# Mutating a minibinder against an anti-anti-sigma factor

Our target is an anti-anti-sigma factor from Kineosporiaceae.

Here is its sequence: MRLEALPERRNGVRVLRAHGELDVTAAPAVLPGVPDLVADAAAVVLDLSALSFFDSAGVRLVDQLSRECTRSRAPFRVVAPPRTPSRRVLELVGLDALADDDLPAALRAVGGAVGSGGAGGA

And here is our starting minibinder: SEEREERARRLIRYVYKLKDFLEAMIEIRERRGKPITKEERREIIEILKELKKELEELIKEEKDPELRRFLEKALKIVIRLIKIIRRASQ

Folding the sequences together gives this model.
């Protein structure tokens, strides 16, 4: 499993795209770096749309990112398209309130929280 | 048989994955103020009871002492999970 940081957006929103399989063997390589991934971000979006497998390790990553973003007062959204395994798992564990259908929806959701001051008012 | 052994090993792996998932689910749901409901609890317990029955049947028929020991460990996990689920949100 690999997290790719997409090019930084003008308003400080950090988009992290997950690739491959997010399972128990991948989690130890990723979870220690979570605080650095969210540091200085105005908001964080985790995009699960390219993920091929999502289990309890993926759930713990989403939960840890959510908790870290809460600590840093950054809005956090997850892209998990409807009727995908990732979306169904988020629903089962009670994290579906964080989920948006696609990246544009997630960007609108966090943009409303950080962009209220208009252009240049970040 | 080889097919029975493969079924047993798949079931053991499934029990460990289910344990990790259920523990995460209960913890997260409670922390977010959305504890599992009585209906969800009943459904999970029914699944766990079916799993317990399958493990008991495999243990009874398994002649390999090492595989039987792994099945017994998995059975103990399932029994413990049933207790945990019954106590959730109480």
């Amino acid at each position: 499993m690999r997290l790719e940081a997409l090019p930084e957006r003008r308003n400080g929103v950090r988009v992290l795209r997950a690739h491959g399989e997010l399972d128990v063997t991948a989690a130890p390589a990723v979870l220690p770096g979570v605080p650095d991934l969210v540091a200085d971000a105005a908001a964080v979006v985790l995009d699960l749309s390219a993920l091929s497998f999502f289990d309890s390790a993926g759930v713990r990553l989403v939960d840890q990112l959510s908790r870290e973003c809460t600590r840093s007062r950054a809005p956090f959204r997850v892209v998990a398209p409807p009727r995908t395994p990732s979306r169904r798992v988020l629903e089962l564990v009670g994290l579906d309130a964080l989920a948006d259908d696609d990246l544009p929806a997630a960007l609108r959701a966090v943009g409303g929280a950080v962009g209220s001051g208009g252009a240049g008012g970040a | 048989s080889e097919e029975r052994e493969e079924r047993a090993r798949r079931l053991i792996r499934y029990v460990y994955k289910l344990k990790d998932f259920l523990e995460a689910m209960i913890e997260i749901r409670e922390r977010r103020g959305k504890p599992i409901t009585k209906e969800e609890r009943r459904e999970i317990i029914e699944i766990l009871k079916e799993l317990k029955k399958e493990l008991e049947e495999l243990i009874k028929e398994e002649k390999d002492p090492e595989l039987r020991r792994f099945l017994e460990k998995a059975l103990k996990i399932v029994i413990r999970l049933i207790k945990i689920i019954r106590r959730a949100s109480q």

Every structure and every outcome you meet here comes from computation, not from an assay.

## Design 1

We begin with R29V, which seems to hurt predicted binding. In the starting design, our incumbent, R29 sits on helix 1, hydrogen-bonding to the backbone of target L92 and resting against target V93. Valine is short and has no side-chain donor, so it probably cannot replace that link. The mutant finds no reliable placement on the target, and we keep arginine.

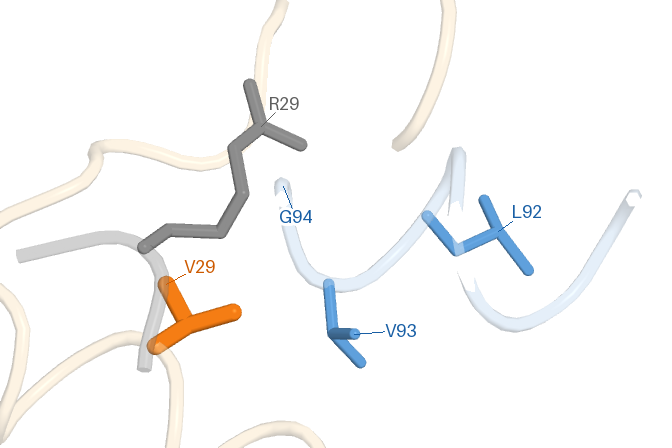
R29V beside target L92, V93 and G94, with the old side chain gray, the new one orange and the target's residues blue. Here and below, any dashes link polar atoms that lie close in one sampled model; the text goes by what most predictions agree on, which may be fewer bonds.

## Design 2

If we make A24R and R31K, the binder is predicted to bind far worse. On helix 1, A24 only grazes target V59 and R60, while R31 forms a salt bridge with target D63 and lies against target R67 despite their like charges. No dependable complex emerges. Arginine at 24 might repel target R60, or lysine might bridge less well, but we cannot separate the two.

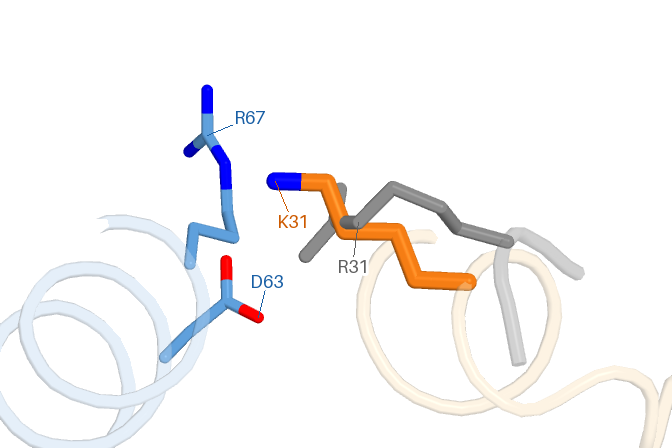
R31K, laid onto the incumbent's pose, with target D63 and R67.

## Design 3

R29W with R32A yields a binder expected to grip much less firmly than the incumbent. Both arginines meet the same stretch of target, R29 at L92 and V93, and R32 at L95. The new pose is uncertain, but tryptophan may fit badly, and alanine gives up the long carbon stem that lets arginine lean on a leucine.

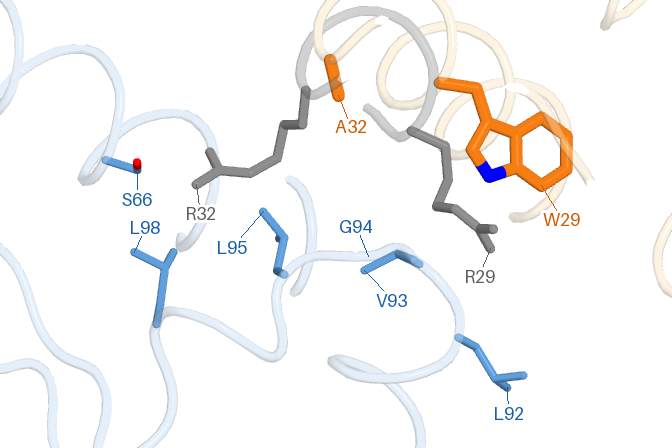
R29W and R32A on the incumbent's pose, near target S66, L92, V93 and L95.

## Design 4

Modeling suggests that, with R29E alone, the binder loses a great deal of affinity. It no longer docks convincingly. Glutamate cannot donate the hydrogen bond that R29 gives to the backbone of target L92, and a negative charge near backbone oxygens may explain why it fares even worse than valine.

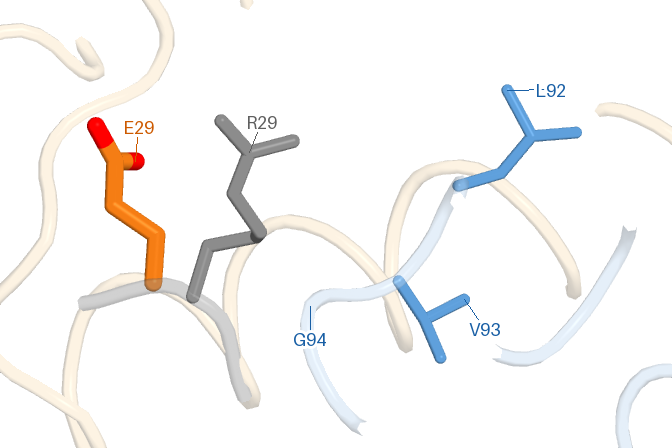
R29E superimposed on the incumbent's pose, beside target L92, V93 and G94.

## Design 5

Put D20Y, E23Q, I28Y and R29I on helix 1, and predicted affinity falls far below the incumbent's. Binder D20 and E23 merely brush the target, whereas I28 nestles against target D63 and L95. We have no trustworthy new contacts to read. Losing R29 is already a suspect, though a bulky tyrosine at 28 could add to the damage.

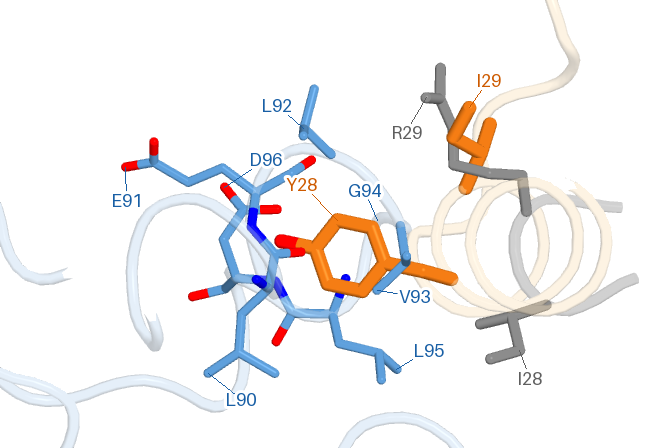
I28Y and R29I, placed on the incumbent's pose, along target residues L90 to D96.

## Design 6

Next comes E23D, which seems not to matter for predicted binding. Either acid at this helix 1 position only skims target R60, so shortening the side chain while keeping its charge plausibly costs little. Binder A24 now settles against target R60, without any evident benefit. We stay with the starting design.

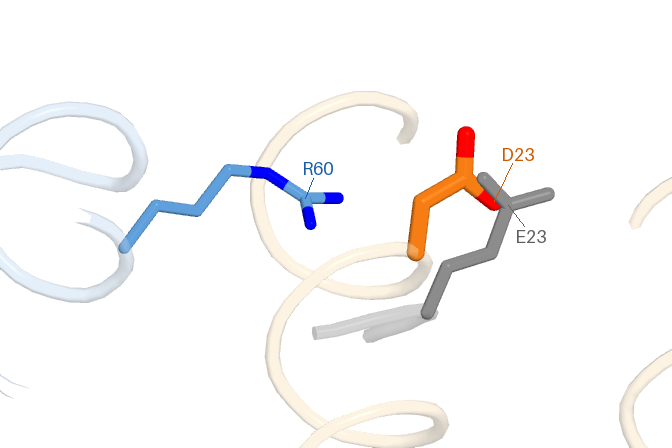
E23D next to target R60.

## Design 7

Make F21Y, I28V, R31K and R32N together, and we expect far worse binding. Binder F21, on helix 1, lies against target L92 and V93, a greasy surface that may not welcome a hydroxyl. The other mutations trim side chains that meet target D63, R67 and L95. Several look conservative, yet the combination has no settled pose, and we cannot single one out.

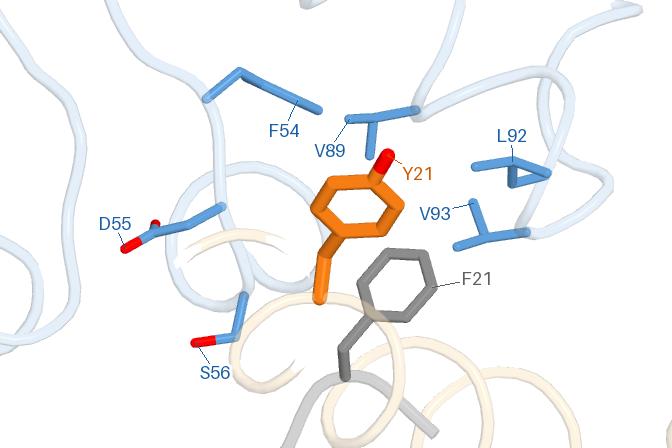
F21Y among target F54, D55, S56, V89, L92 and V93.

## Design 8

D20I plus R31L gives a binder whose modeled grip is much weaker than the incumbent's. Binder D20 sits at the fringe of target S56 and R60, and R31 pairs with target D63. Both become hydrophobic in polar surroundings, and the docking becomes unreliable. Leucine cannot make the salt bridge, which is one likely cost, but the isoleucine may matter too.

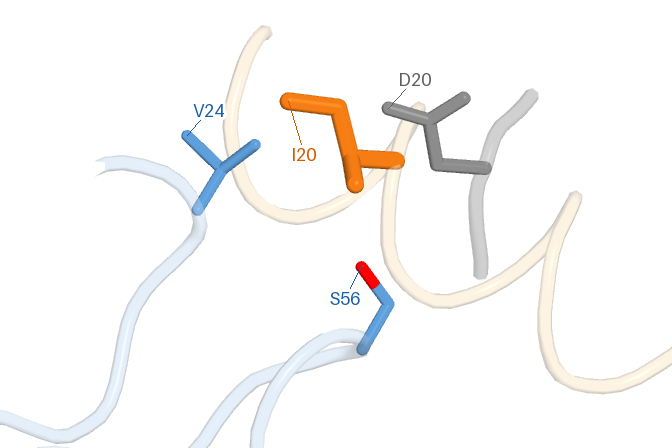
D20I near target V24 and S56.

## Design 9

With K34W, modeling suggests, the binder loses affinity. K34 is in the loop after helix 1 and makes only glancing contact with target G94. You might expect a large ring to find more surface there, but the mutant cannot be placed with confidence. So faint an original contact does not explain the loss.

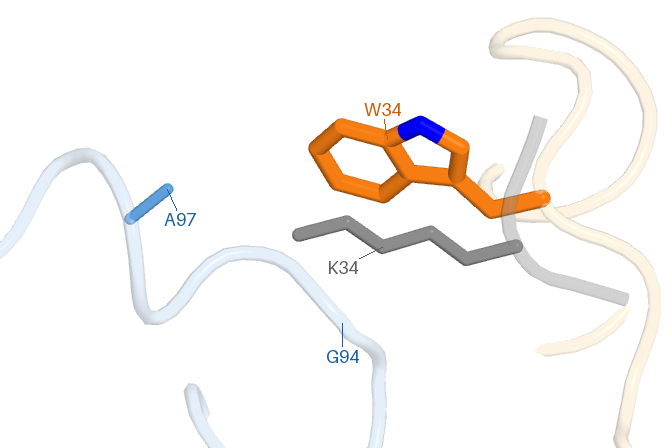
K34W beside target G94 and A97.

## Design 10

Now take F21L, E27Q, I28L and R29Q: computed affinity drops sharply against the incumbent. On helix 1, E27 gives up the charge behind its salt bridge to target R60, and position 29 loses the arginine that reaches the backbone of target L92. The hydrophobic side chains at 21 and 28 also change shape. Without a credible pose, we cannot divide the blame.

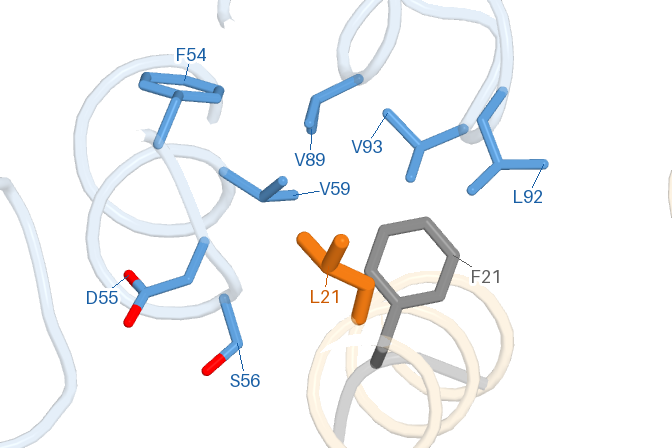
F21L with target F54, S56, V59, V89, L92 and V93.

## Design 11

F21L paired with I84V seems to help predicted binding. Where F21 meets target L92 and V93, L21 meets target S56 and L92, and binder R29 gains a hydrogen bond to the backbone of target E91. Position 84, on helix 3, has no lasting target contact before or after.

Perhaps the smaller leucine lets helix 1 seat better, although an indirect effect of V84 remains possible. This also suggests that the trouble in design 10 lies with the accompanying mutations. We carry F21L and I84V forward in a new incumbent.

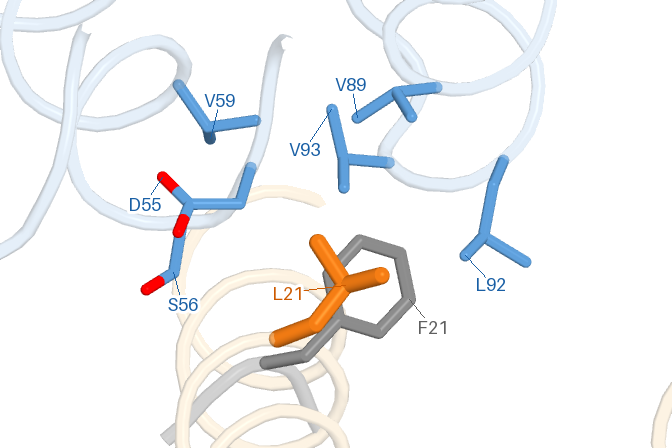
F21L surrounded by target D55, S56, V59, V89, L92 and V93.

## Design 12

If we introduce L21F, I28Y, R31K and R32H, the prediction is much poorer binding. We are undoing the leucine and also changing the group around target D63 and L95, including binder R32, which in this incumbent hydrogen-bonds to target S66. No clear binding mode survives. I28Y and R31K have both appeared in earlier losses, but never alone.

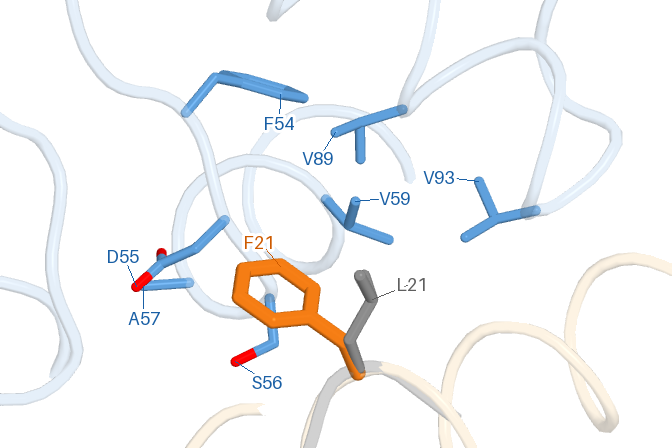
L21F overlaid on the incumbent's pose, near target F54, D55, S56, V89 and V93.

## Design 13

D20V alone produces a binder predicted to hold the target far less firmly. Valine presses on target S56, which aspartate hardly reaches, while binder R31 stops leaning on target R67. Notice that a closer contact need not be a useful one. A branched, nonpolar side chain may crowd this polar spot and shift the helix, though these modest contact changes do not fully explain so large a loss.

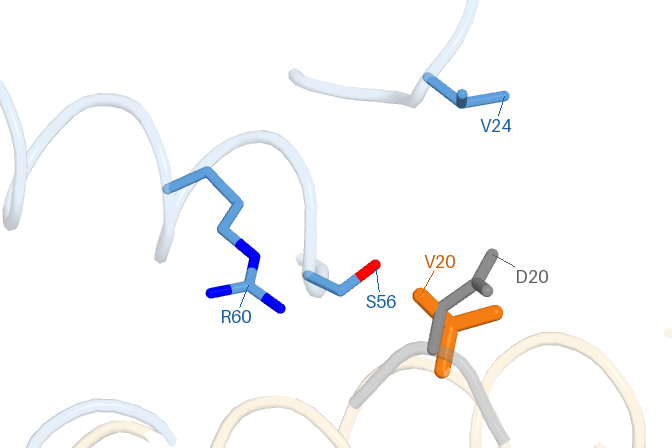
D20V with target V24, S56 and R60.

## Design 14

Modeling indicates that R32F costs the binder affinity. Phenylalanine still rests on target L95, but the hydrogen bond to target S66 is gone. We can infer that this position benefits from both parts of arginine, the stem for the leucine and the polar tip for the serine. R32 stays.

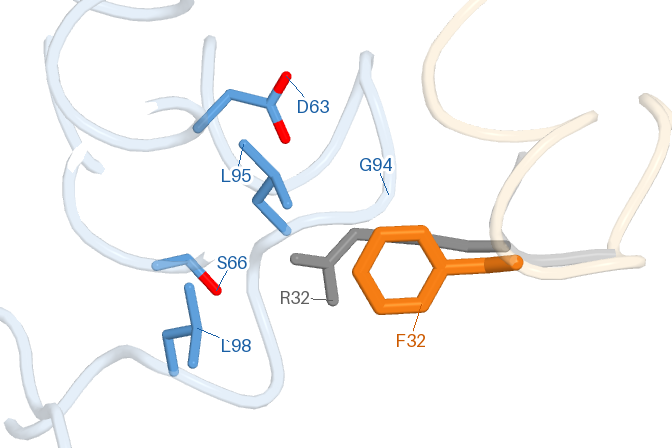
R32F among target D63, S66, G94, L95 and L98.

## Design 15

With K17H, L21G, R31M and K34R on the binder, expected affinity is far lower than the incumbent's. In the incumbent, helix 1 residue K17 lies against target F53, and loop residue K34 skirts target G94 and A97. The mutant's placement is unresolved. Glycine removes the side chain that meets target S56 and L92 and may loosen the helix, while methionine cannot form a salt bridge with target D63. Any of the four could contribute.

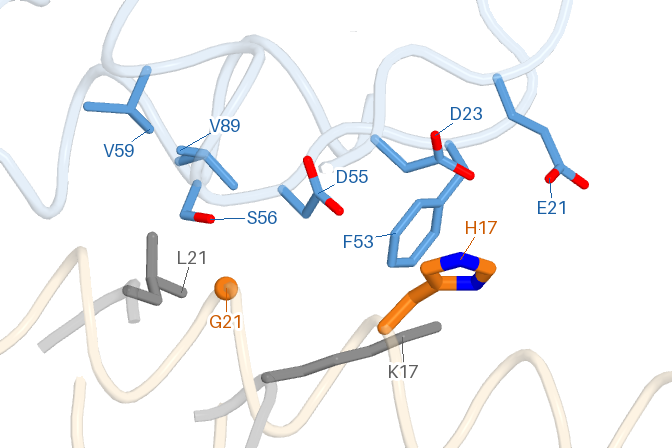
L21G and K17H near target F53, D55, S56, V59 and V89.

## Design 16

We turn to K17Y, which appears to strengthen predicted binding. Tyrosine keeps lysine's contact with target F53, adds one with target D55, and hydrogen-bonds to the backbone of target F54. A flat ring tipped with a hydroxyl plausibly suits this target loop, which offers both an aromatic surface and an available backbone partner. Here the mutation stands alone, so it earns the credit, and Y17 joins the incumbent.

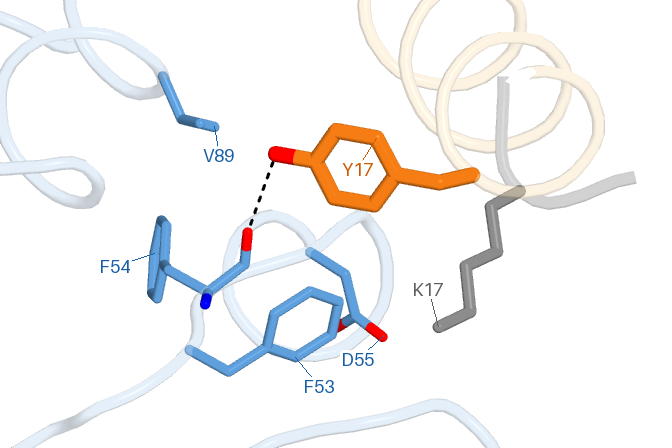
K17Y beside target F53, F54, D55 and V89.

## Design 17

If I28E is made, the binder is expected to bind far worse. I28 sits against target D63 and L95, and with glutamate there we get no convincing complex. The likely reason is twofold: we take a hydrophobic partner away from the leucine, and we bring a negative charge up to the aspartate. We keep isoleucine.

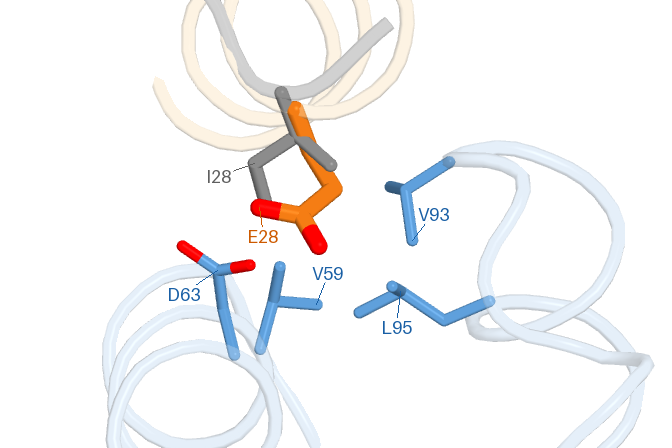
I28E, laid onto the incumbent's pose, with target V59, D63, V93 and L95.

## Design 18

E3T, D20G, A24M and I77V yield a binder predicted to grip more firmly than the incumbent. Alanine at 24 scarcely reaches target S56, V59 and R60, whereas methionine lies snugly against them. Position 20 still only grazes target S56, and neither loop position 3 nor helix 3 position 77 has a steady target contact before or after.

Elsewhere, binder L21 gains packing against target D55 and S56, and binder I28 against target V93. Salt bridges that the incumbent makes from E27 to target R60 and from R32 to target D63 are lost. Methionine filling spare room is an attractive explanation, perhaps helped by glycine making way, but no design isolates either. We keep all four mutations.

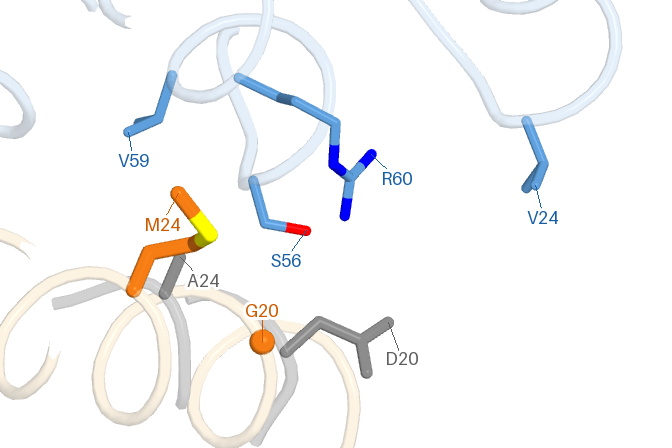
A24M and D20G with target V24, S56, V59 and R60.

## What this target wants from a binder

Design 18 is our best overall, with far better predicted binding than the start. It carries E3T, K17Y, D20G, F21L, A24M, I77V and I84V.

Here is its sequence: SETREERARRLIRYVYYLKGLLEMMIEIRERRGKPITKEERREIIEILKELKKELEELIKEEKDPELRRFLEKALKVVIRLIKVIRRASQ

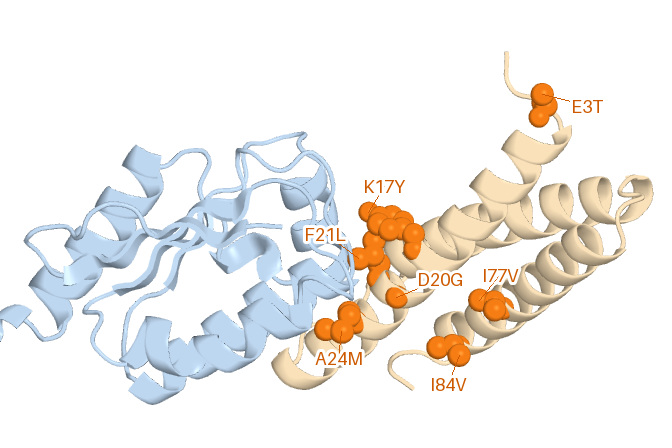
The whole final complex, with the target pale blue, the binder pale orange and the side chains that differ from the start as orange spheres.

The predictions favor an interface carried by helix 1, with a hydrophobic middle. Binder L21, L22, M25 and I28 together cover target V89, L92, V93 and L95, while M24 reaches target S56, V59 and R60. Leucine at 21 and methionine at 24 are favored only as parts of combinations, and positions 22 and 25 remain untested.

At either end, the predictions favor side chains that combine packing with a polar bond. That means tyrosine at 17 for the target's F53 to D55 loop, and arginine at 29 for the backbone of target E91 and L92. It also means arginine at 32 for target S66 and L95, and probably at 31 for target D63, although R31 is never mutated alone.

They disfavor replacing R29, putting an acid at 28, and placing valine at 20, phenylalanine at 32 or tryptophan at 34. The salt bridge from binder E27, by contrast, appears dispensable in the final design. So the modeled preference is for well-fitted hydrophobic side chains in the middle of the helix face, with hydrogen-bonding ones kept at its ends.